Fitting a helical minibinder to the surface of APH

The site on the bacterial protein APH poses a problem of mixed chemistry. Aromatic and aliphatic side chains lie among carboxylates and exposed backbone groups, so a binder must cover nonpolar surface without stranding polar atoms away from water or a hydrogen-bond partner.

The target sequence is: MANNLQLVKSEIGISEQLETRYRKWLDNDVLWADFTQFIHGDLYAGHVLASKDGAVSGVIDWSTAHIDDPAIDFAGHVTLFGEESLKTLIIEYEKLGGKVWNKLYEQTLERAAASPLMYGLFALETQNESLIVGAKAQLGVI

The starting design, an 82-residue minibinder with four helices, is: QPERLFGNMRDLLRQAAEEGLDPDEVKQLAYFIALQFATAWARVLVRINGKGSVEEVRELAAGANDLDDDDYEAIAELLRSQ

Computed backbone of the complex, before any changes:
């Protein structure tokens, strides 16, 4: 993750405020789980399908599935439904047998706040100038 | 074709406001929808993160995705590395 931050900084730029937040986050070891899990990697409301009765019928776009920080798959919920809903999500996840740690909530908020950084990485990977301009705006360069 | 329920629910809230539900009714609908999503999201996360099995991924993907047997074998290898 530190290499990715440096790459985005050098190729796109990052405001001083966001860079300070991201470096503090990456250095704050107590936020991070001591384990990793298989994750979807791009889980948000647009990739979850439901039948007419409201039951989940599928999950799409598994191209970024890998083993990483479990908080990554929680972050998409925060963006749409907010911090109070995230508390409910974590409670229900643990009730169903999901593995949690005491800072999962805070780590998920940092993951959601890192969305501009992840957008910048995607823009560089695809070499799409329109996405790079958008990433500069989100990262506070323009 | 299965609907993208979470995206559709955002559109439903927008449509409800445009159709003249008063702000308190829209807020109550939004609260109810958020609660349903938190519960549904937790079930999805447990099937992905909490159990970590290729069978769960196959079931989730079968309803919506074109993953082939080679893709599932790659996922199975990732899960074995945990």
């Amino acid at each position: 993750m530190a290499n990715n931050l440096q790459l985005v900084k050098s190729e796109i730029g990052i405001s001083e405020q966001l860079e300070t937040r991201y470096r503090k986050w990456l250095d704050n070891d107590v936020l991070w789980a001591d384990f990793t899990q298989f994750i979807h990697g791009d889980l948000y409301a647009g990739h979850v399908l439901a039948s007419k009765d409201g039951a989940v019928s599928g999950v799409i776009d598994w191209s970024t599935a890998h083993i990483d920080d479990p908080a990554i798959d929680f972050a998409g919920h925060v963006t749409l439904f907010g911090e109070e809903s995230l508390k409910t999500l974590i409670i229900e996840y643990e009730k169903l047998g999901g593995k949690v740690w005491n800072k999962l909530y805070e780590q998920t908020l940092e993951r959601a706040a890192a969305s501009p950084l992840m957008y910048g990485l995607f823009a560089l990977e695809t070499q799409n100038e329109s996405l790079i301009v958008g990433a500069k705006a989100q990262l506070g360069v323009i | 074709q299965p609907e993208r329920l979470f995206g559709n629910m955002r559109d439903l809230l927008r449509q409800a406001a445009e159709e003249g539900l008063d702000p308190d009714e829209v807020k109550q609908l939004a609260y109810f929808i958020a609660l349903q999503f938190a519960t549904a999201w937790a079930r999805v996360l447990v099937r992905i993160n909490g159990k970590g099995s290729v069978e769960e991924v196959r079931e989730l993907a079968a309803g919506a995705n074109d993953l082939d047997d080679d893709d599932y074998e790659a996922i199975a290898e990732l899960l074995r590395s945990q």

All structures and binding effects described here are computational estimates, which only experiments could confirm. Each trial is compared with the parent sequence, the best design up to that point.

Trial 1 introduces N65Y/L78Y and ranks far worse than the parent sequence. Binder loop residue N65 has no stable partner, while L78 in helix 4 only grazes target F38, A65, H66 and I67. The variant cannot be placed reliably on the target. The added aromatic bulk may not fit, but neither tyrosine can be singled out.

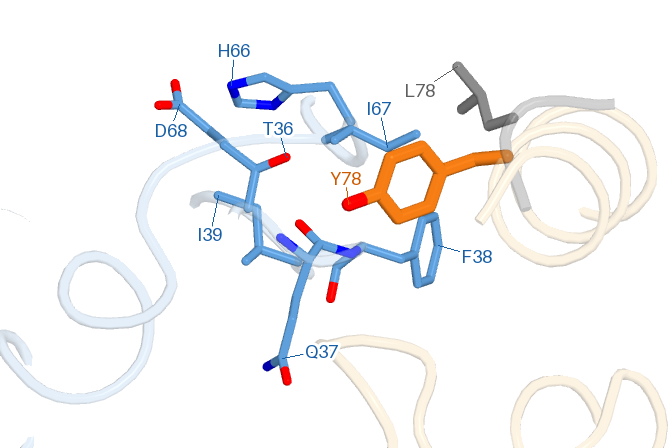
L78Y is overlaid on the parent's pose near target F38, H66 and I67, with the old side chain gray, the new one orange and target residues blue. The close-ups each come from a single predicted structure, whose polar contacts are dashed; only those that persist from model to model count as bonds in the text.

In trial 2, W41L is predicted to strengthen binding. The tryptophan in binder helix 2 contacts target L43, Y44, A45, G76, H77 and L89 and hydrogen-bonds to the D73 backbone. Leucine keeps only L43, H77 and L89, but binder F6, F37 and A61 now reach target L80, A45 and W62, respectively. A smaller side chain may let the surrounding interface settle more comfortably. W41L is carried forward.

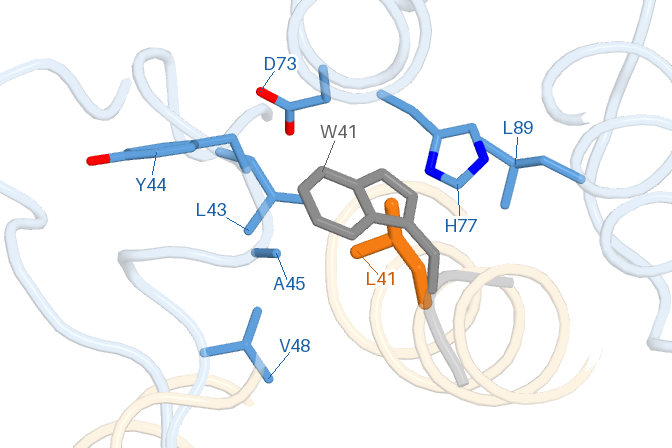
W41L is shown among target L43, H77 and L89.

Trial 3, D66Q, ranks about the same as the parent sequence. This binder loop residue keeps its hydrogen bond to the target D61 backbone, and glutamine adds a bond to D61 itself and contact with I60. The extra interactions bring no evident benefit, so D66 stays.

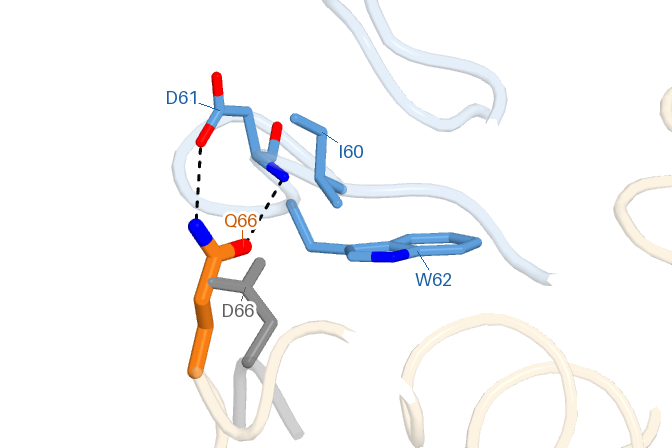
D66Q lies beside target I60, D61 and W62.

F6R, in trial 4, leaves predicted binding essentially unchanged. In binder helix 1, arginine touches target A45 and L80 as phenylalanine does, presumably through its aliphatic stem. Backbone hydrogen bonds to target A45 appear, but binder N49 loses its bonds to target F38 and D73, perhaps cancelling the gain. F6 is retained.

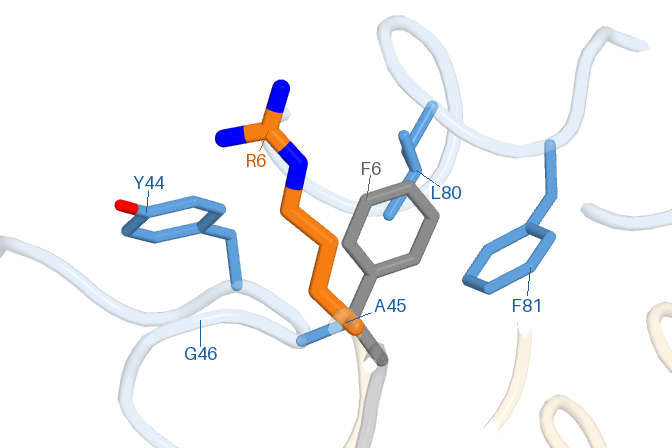
F6R appears with target A45, L80 and F81.

Trial 5 makes L45Y, which is expected to be a much weaker binder. L45 in binder helix 2 sits among target L43, D73, F74, L89 and Y93. With tyrosine, no dependable binding arrangement emerges, suggesting that this pocket cannot accommodate a long, rigid ring tipped with a hydroxyl.

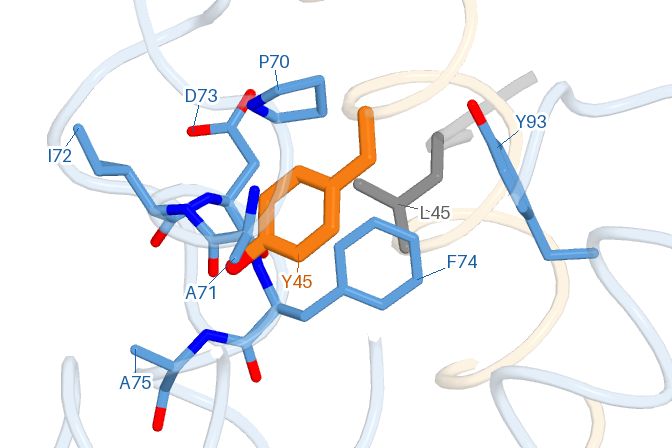
L45Y is overlaid on the parent's pose near target D73, F74 and Y93.

With A34Q, trial 6 performs on a par with the parent sequence in silico. Alanine in binder helix 2 just brushes target S85, and glutamine only skims F81 and S85. The longer side chain apparently finds little to grip and is not adopted.

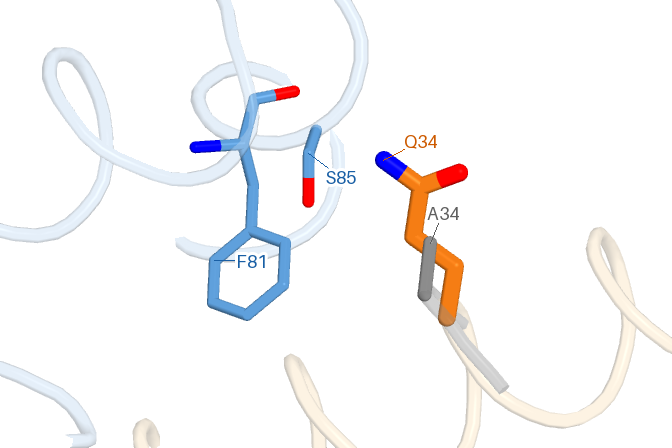
A34Q is drawn with target F81 and S85.

Trial 7 combines L45H/L79V and underperforms badly in silico. Histidine brings a polar ring to the largely nonpolar pocket around binder position 45, while valine shortens a helix 4 side chain that rests against target F38. Either could explain why the model no longer finds a convincing complex.

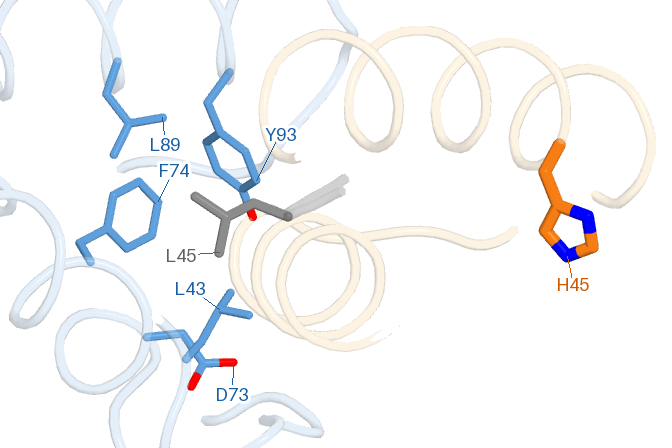
L45H is overlaid on the parent's pose among target L43, F74, L89 and Y93.

In trial 8, F6Y/L45F is predicted to weaken binding greatly. The binder gains a hydroxyl near target A45 and L80 and a ring in the pocket by F74, and its placement becomes uncertain. The mutations are not separated, but the resemblance to L45Y suggests that aromatic shape at position 45 is troublesome even without a hydroxyl.

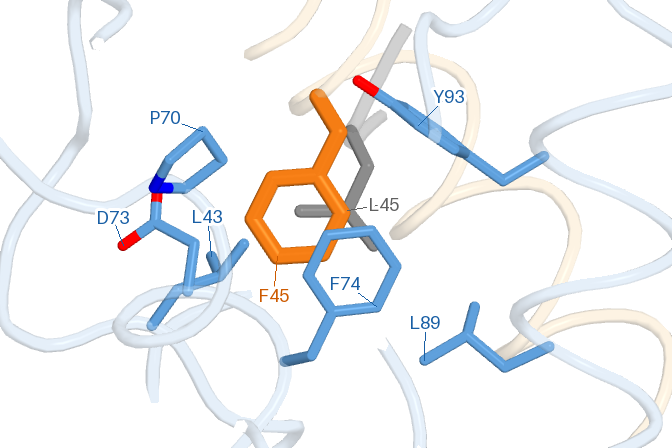
L45F is overlaid on the parent's pose beside target L43, F74 and Y93.

Trial 9, A64M/D66N, ranks far worse. In the parent's loop, A64 touches target I60 and D66 hydrogen-bonds to the target D61 backbone. The variant has no trustworthy docked structure. Since an amide is tolerated at position 66 in trial 3, crowding by methionine is the likelier cause, though unproven.

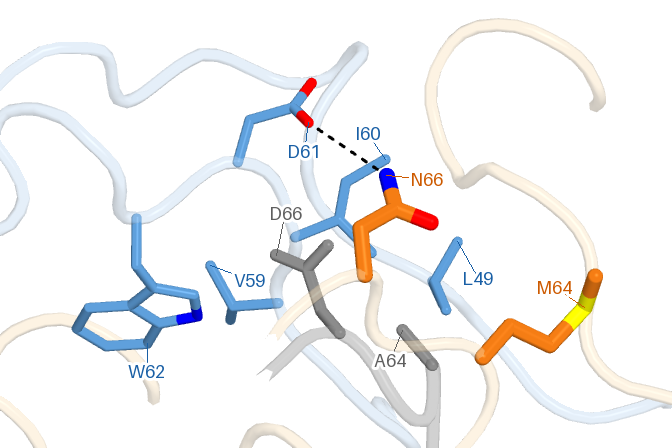
A64M/D66N is shown near target V59, I60, D61 and W62.

V46I, in trial 10, makes no appreciable difference to the ranking. Either side chain in binder helix 2 lies against target Y93 and L96, while binder R43 loses its contact with L96 in the variant. The extra carbon reaches no new partner, and valine stays.

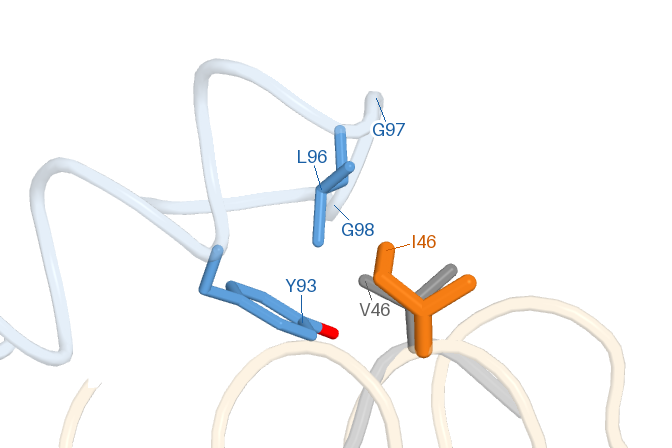
V46I sits beside target Y93 and L96.

Trial 11 introduces F37L/N49Q/N65E and outperforms the parent sequence in silico. In binder helix 2, L37 keeps target F81 but gives up A45 and H77. Binder Q49 still hydrogen-bonds to target Q37 and D73, trades a bond to the F38 backbone for one to the P70 backbone, and lies against I39 and P70. At the previously unengaged loop position, binder E65 meets target I60 and D61 and bonds to the D61 and W62 backbone. Longer polar side chains may reach their partners more easily, although no mutation can be credited alone. All three are carried forward.

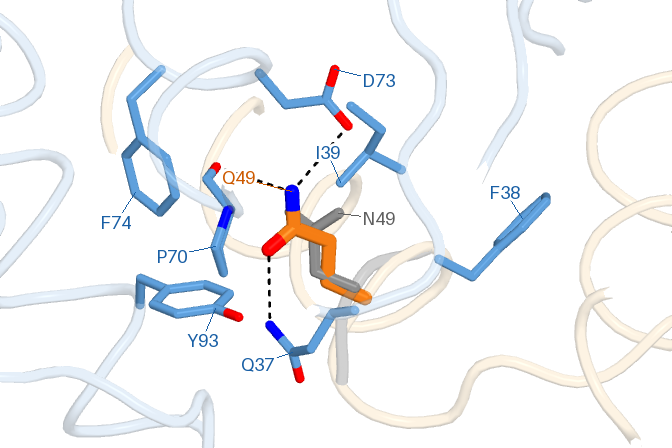
N49Q is shown with target Q37, I39, P70 and D73.

In trial 12, I48A is expected to give a far weaker binder. The isoleucine in binder helix 2 nestles among target F38, I39, H40, L43 and W62. Alanine probably leaves this hydrophobic hollow unfilled, consistent with the loss of any well-defined binding mode.

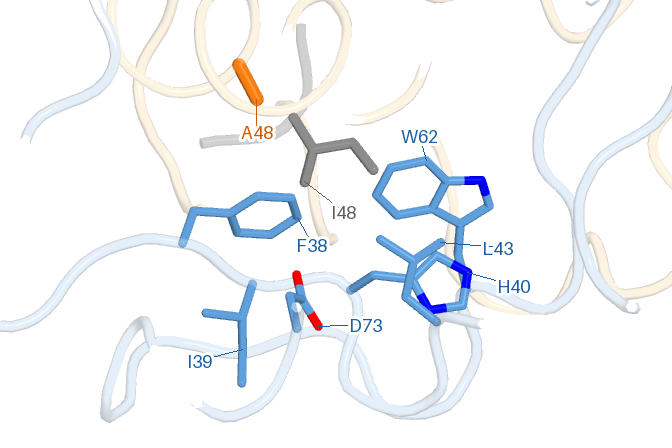
I48A appears among target F38, I39, H40, L43 and W62.

Trial 13, Q1S, ranks level with the parent sequence. Neither residue at the binder's N-terminus engages the target persistently, which fits the indifference, and the mutation is not kept.

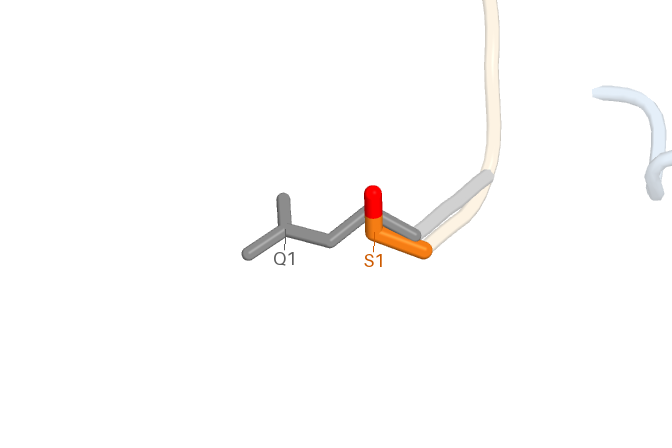
Q1S is shown with no target residue close enough to draw.

R4S/A74R, in trial 14, is predicted to strengthen binding greatly. Binder loop residue R4 hydrogen-bonds to the target G46 backbone and touches L49 and I60. Serine simply rests against G46, while neighboring binder L5 gains a backbone hydrogen bond with target A45 and contact with A50. In helix 4, where alanine has no steady partner, binder R74 bonds to the target A65 backbone. Closer backbone pairing, the new arginine bond or both may be responsible. Both mutations join the parent sequence.

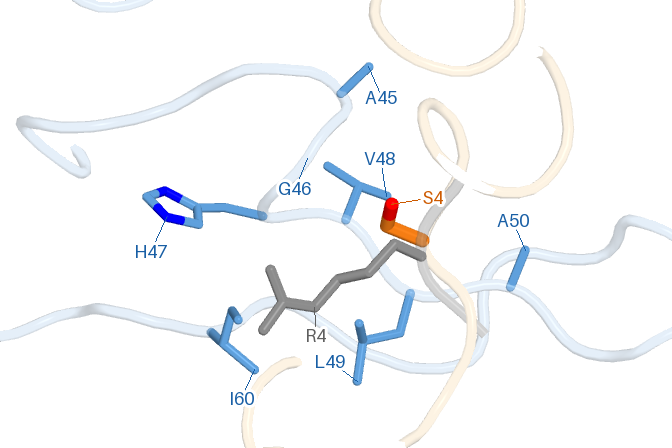
R4S is drawn near target A45, G46, L49 and I60.

Trial 15 makes E3I/S4R/Q49N and ranks much worse. Binder I3 preserves the backbone pairing with target A50, and R4 recovers its earlier contacts. However, N49 only brushes target Q37, F38 and Y93, forfeiting the glutamine's hydrogen bonds. Binder L5 also loses target A50, and E65 loses its bonds to the target backbone. The depleted polar network is a plausible cause, but the blame cannot be divided among the mutations.

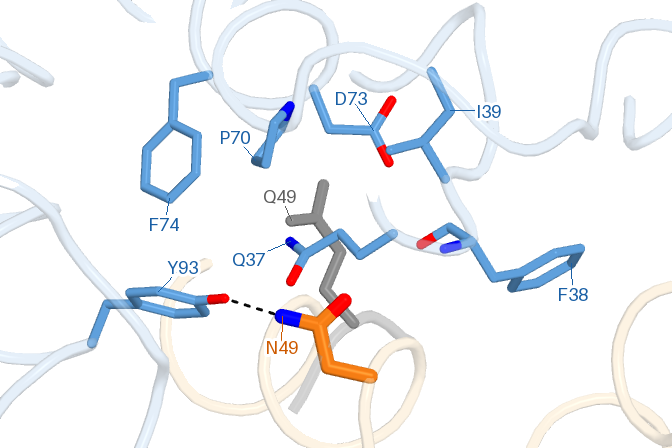
Q49N appears with target Q37, F38, P70, D73 and Y93.

In trial 16, L37F/A42L/I75M underperforms by a wide margin in silico. Each binder residue keeps its partners and adds more: F37 reaches target Y44, A45 and V48; L42 in helix 2 extends from target E92 and Y93 to L89 and L96; and M75 in helix 4 adds target W62 to F38. Meanwhile binder A38, R43 and I48 lose target T88, L96 and I39, respectively. The added bulk may shift helix 2 out of its seat, showing why more local contact need not mean a better fit.

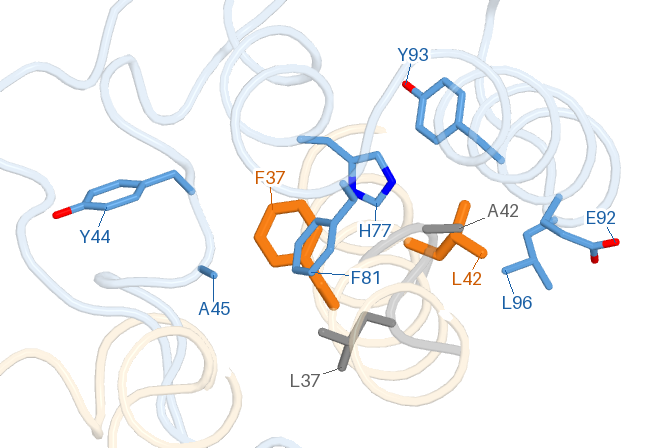
A42L and L37F are shown with target Y44, F81, E92, Y93 and L96.

Trial 17, S4T/F6L/D69E, is expected to bind about as well as the parent sequence. Binder T4 adds target V48, L6 keeps target A45 and L80 and adds G46, and position 69 in helix 4 remains unengaged. A salt bridge forms between binder E3 and target K52, but binder Q49, A64 and E65 each shed some packing. Gains and losses seem to balance, and the parent sequence stands.

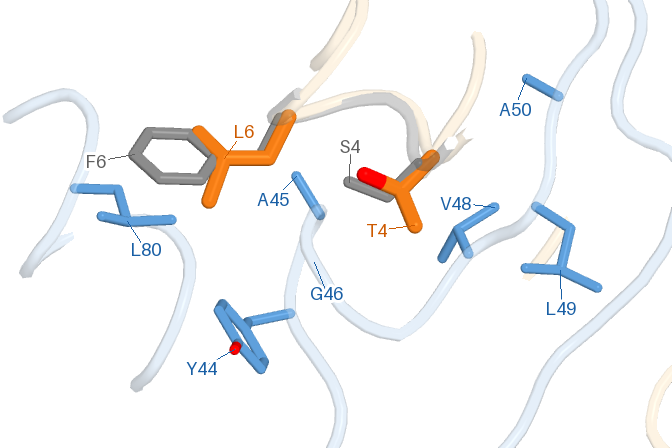
F6L and S4T lie near target A45, G46, V48 and L80.

With F6N/A38K/L78M, trial 18 is predicted to weaken binding sharply. Binder N6 stays beside target A45 and L80 but loses the backbone hydrogen bond to A45. In helix 2, A38 fits against target T88 and L89, whereas lysine meets S85 and T88. Binder M78 exchanges target F38 for A65. Losing nonpolar contact with L89 and F38 may be costly, although no mutation is tested alone.

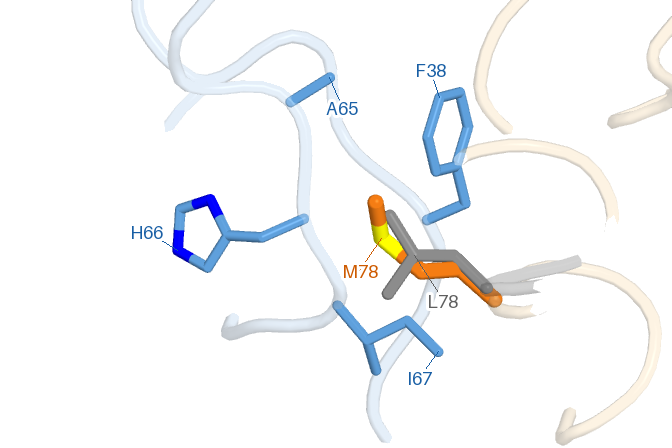
L78M is drawn with target F38, A65, H66 and I67.

Trial 19 pairs F6R/I48Q and ranks far worse. The parent's F6 lies against target A45 and L80 and its I48 occupies the hollow by F38 and W62, but the variant cannot be positioned with confidence. Because F6R alone is neutral in an earlier parent sequence, suspicion falls on placing a polar amide in that hollow.

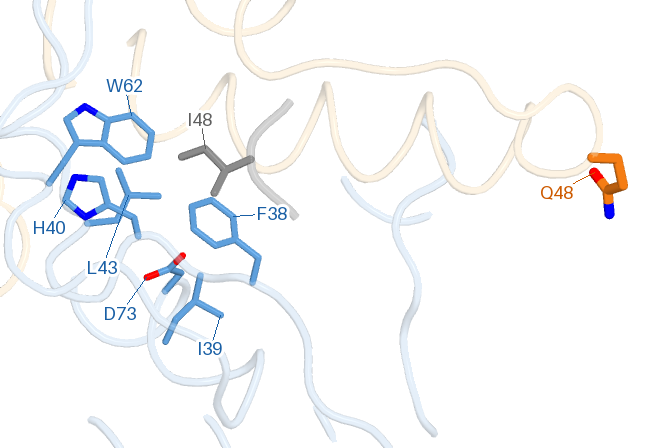
I48Q is overlaid on the parent's pose among target F38, I39, L43 and W62.

The best design overall comes from trial 14. It carries R4S/F37L/W41L/N49Q/N65E/A74R, ranks far better than the starting design and has a confidently predicted interface.

Its sequence is: QPESLFGNMRDLLRQAAEEGLDPDEVKQLAYFIALQLATALARVLVRIQGKGSVEEVRELAAGAEDLDDDDYERIAELLRSQ

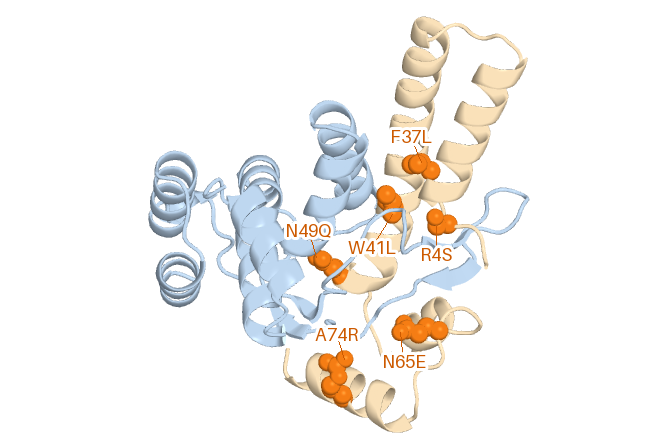
The final complex shows the target in pale blue and the binder in pale orange, with side chains that differ from the start as orange spheres.

The predictions favor a binder whose helix 2 presents closely fitted aliphatic side chains: L45 in the pocket lined by target L43, F74, L89 and Y93, I48 against target F38 and W62, and leucine rather than tryptophan at position 41. The favored design also keeps alanine at binder positions 38, 42 and 64 and leucine at 37, 78 and 79, although that evidence comes from combined mutations.

Around this core, the predictions favor polar groups that reach the target backbone, again as parts of combinations: binder Q49 at target P70, E65 at D61 and W62, and R74 at A65, with a small S4 beside the stretch of paired backbone. Binder positions 1, 6, 34, 46, 66 and 69 tolerate some substitutions without predicted gain. The changes to avoid are rings at position 45, a small or polar residue at 48, and several bulky additions at once along the packed face.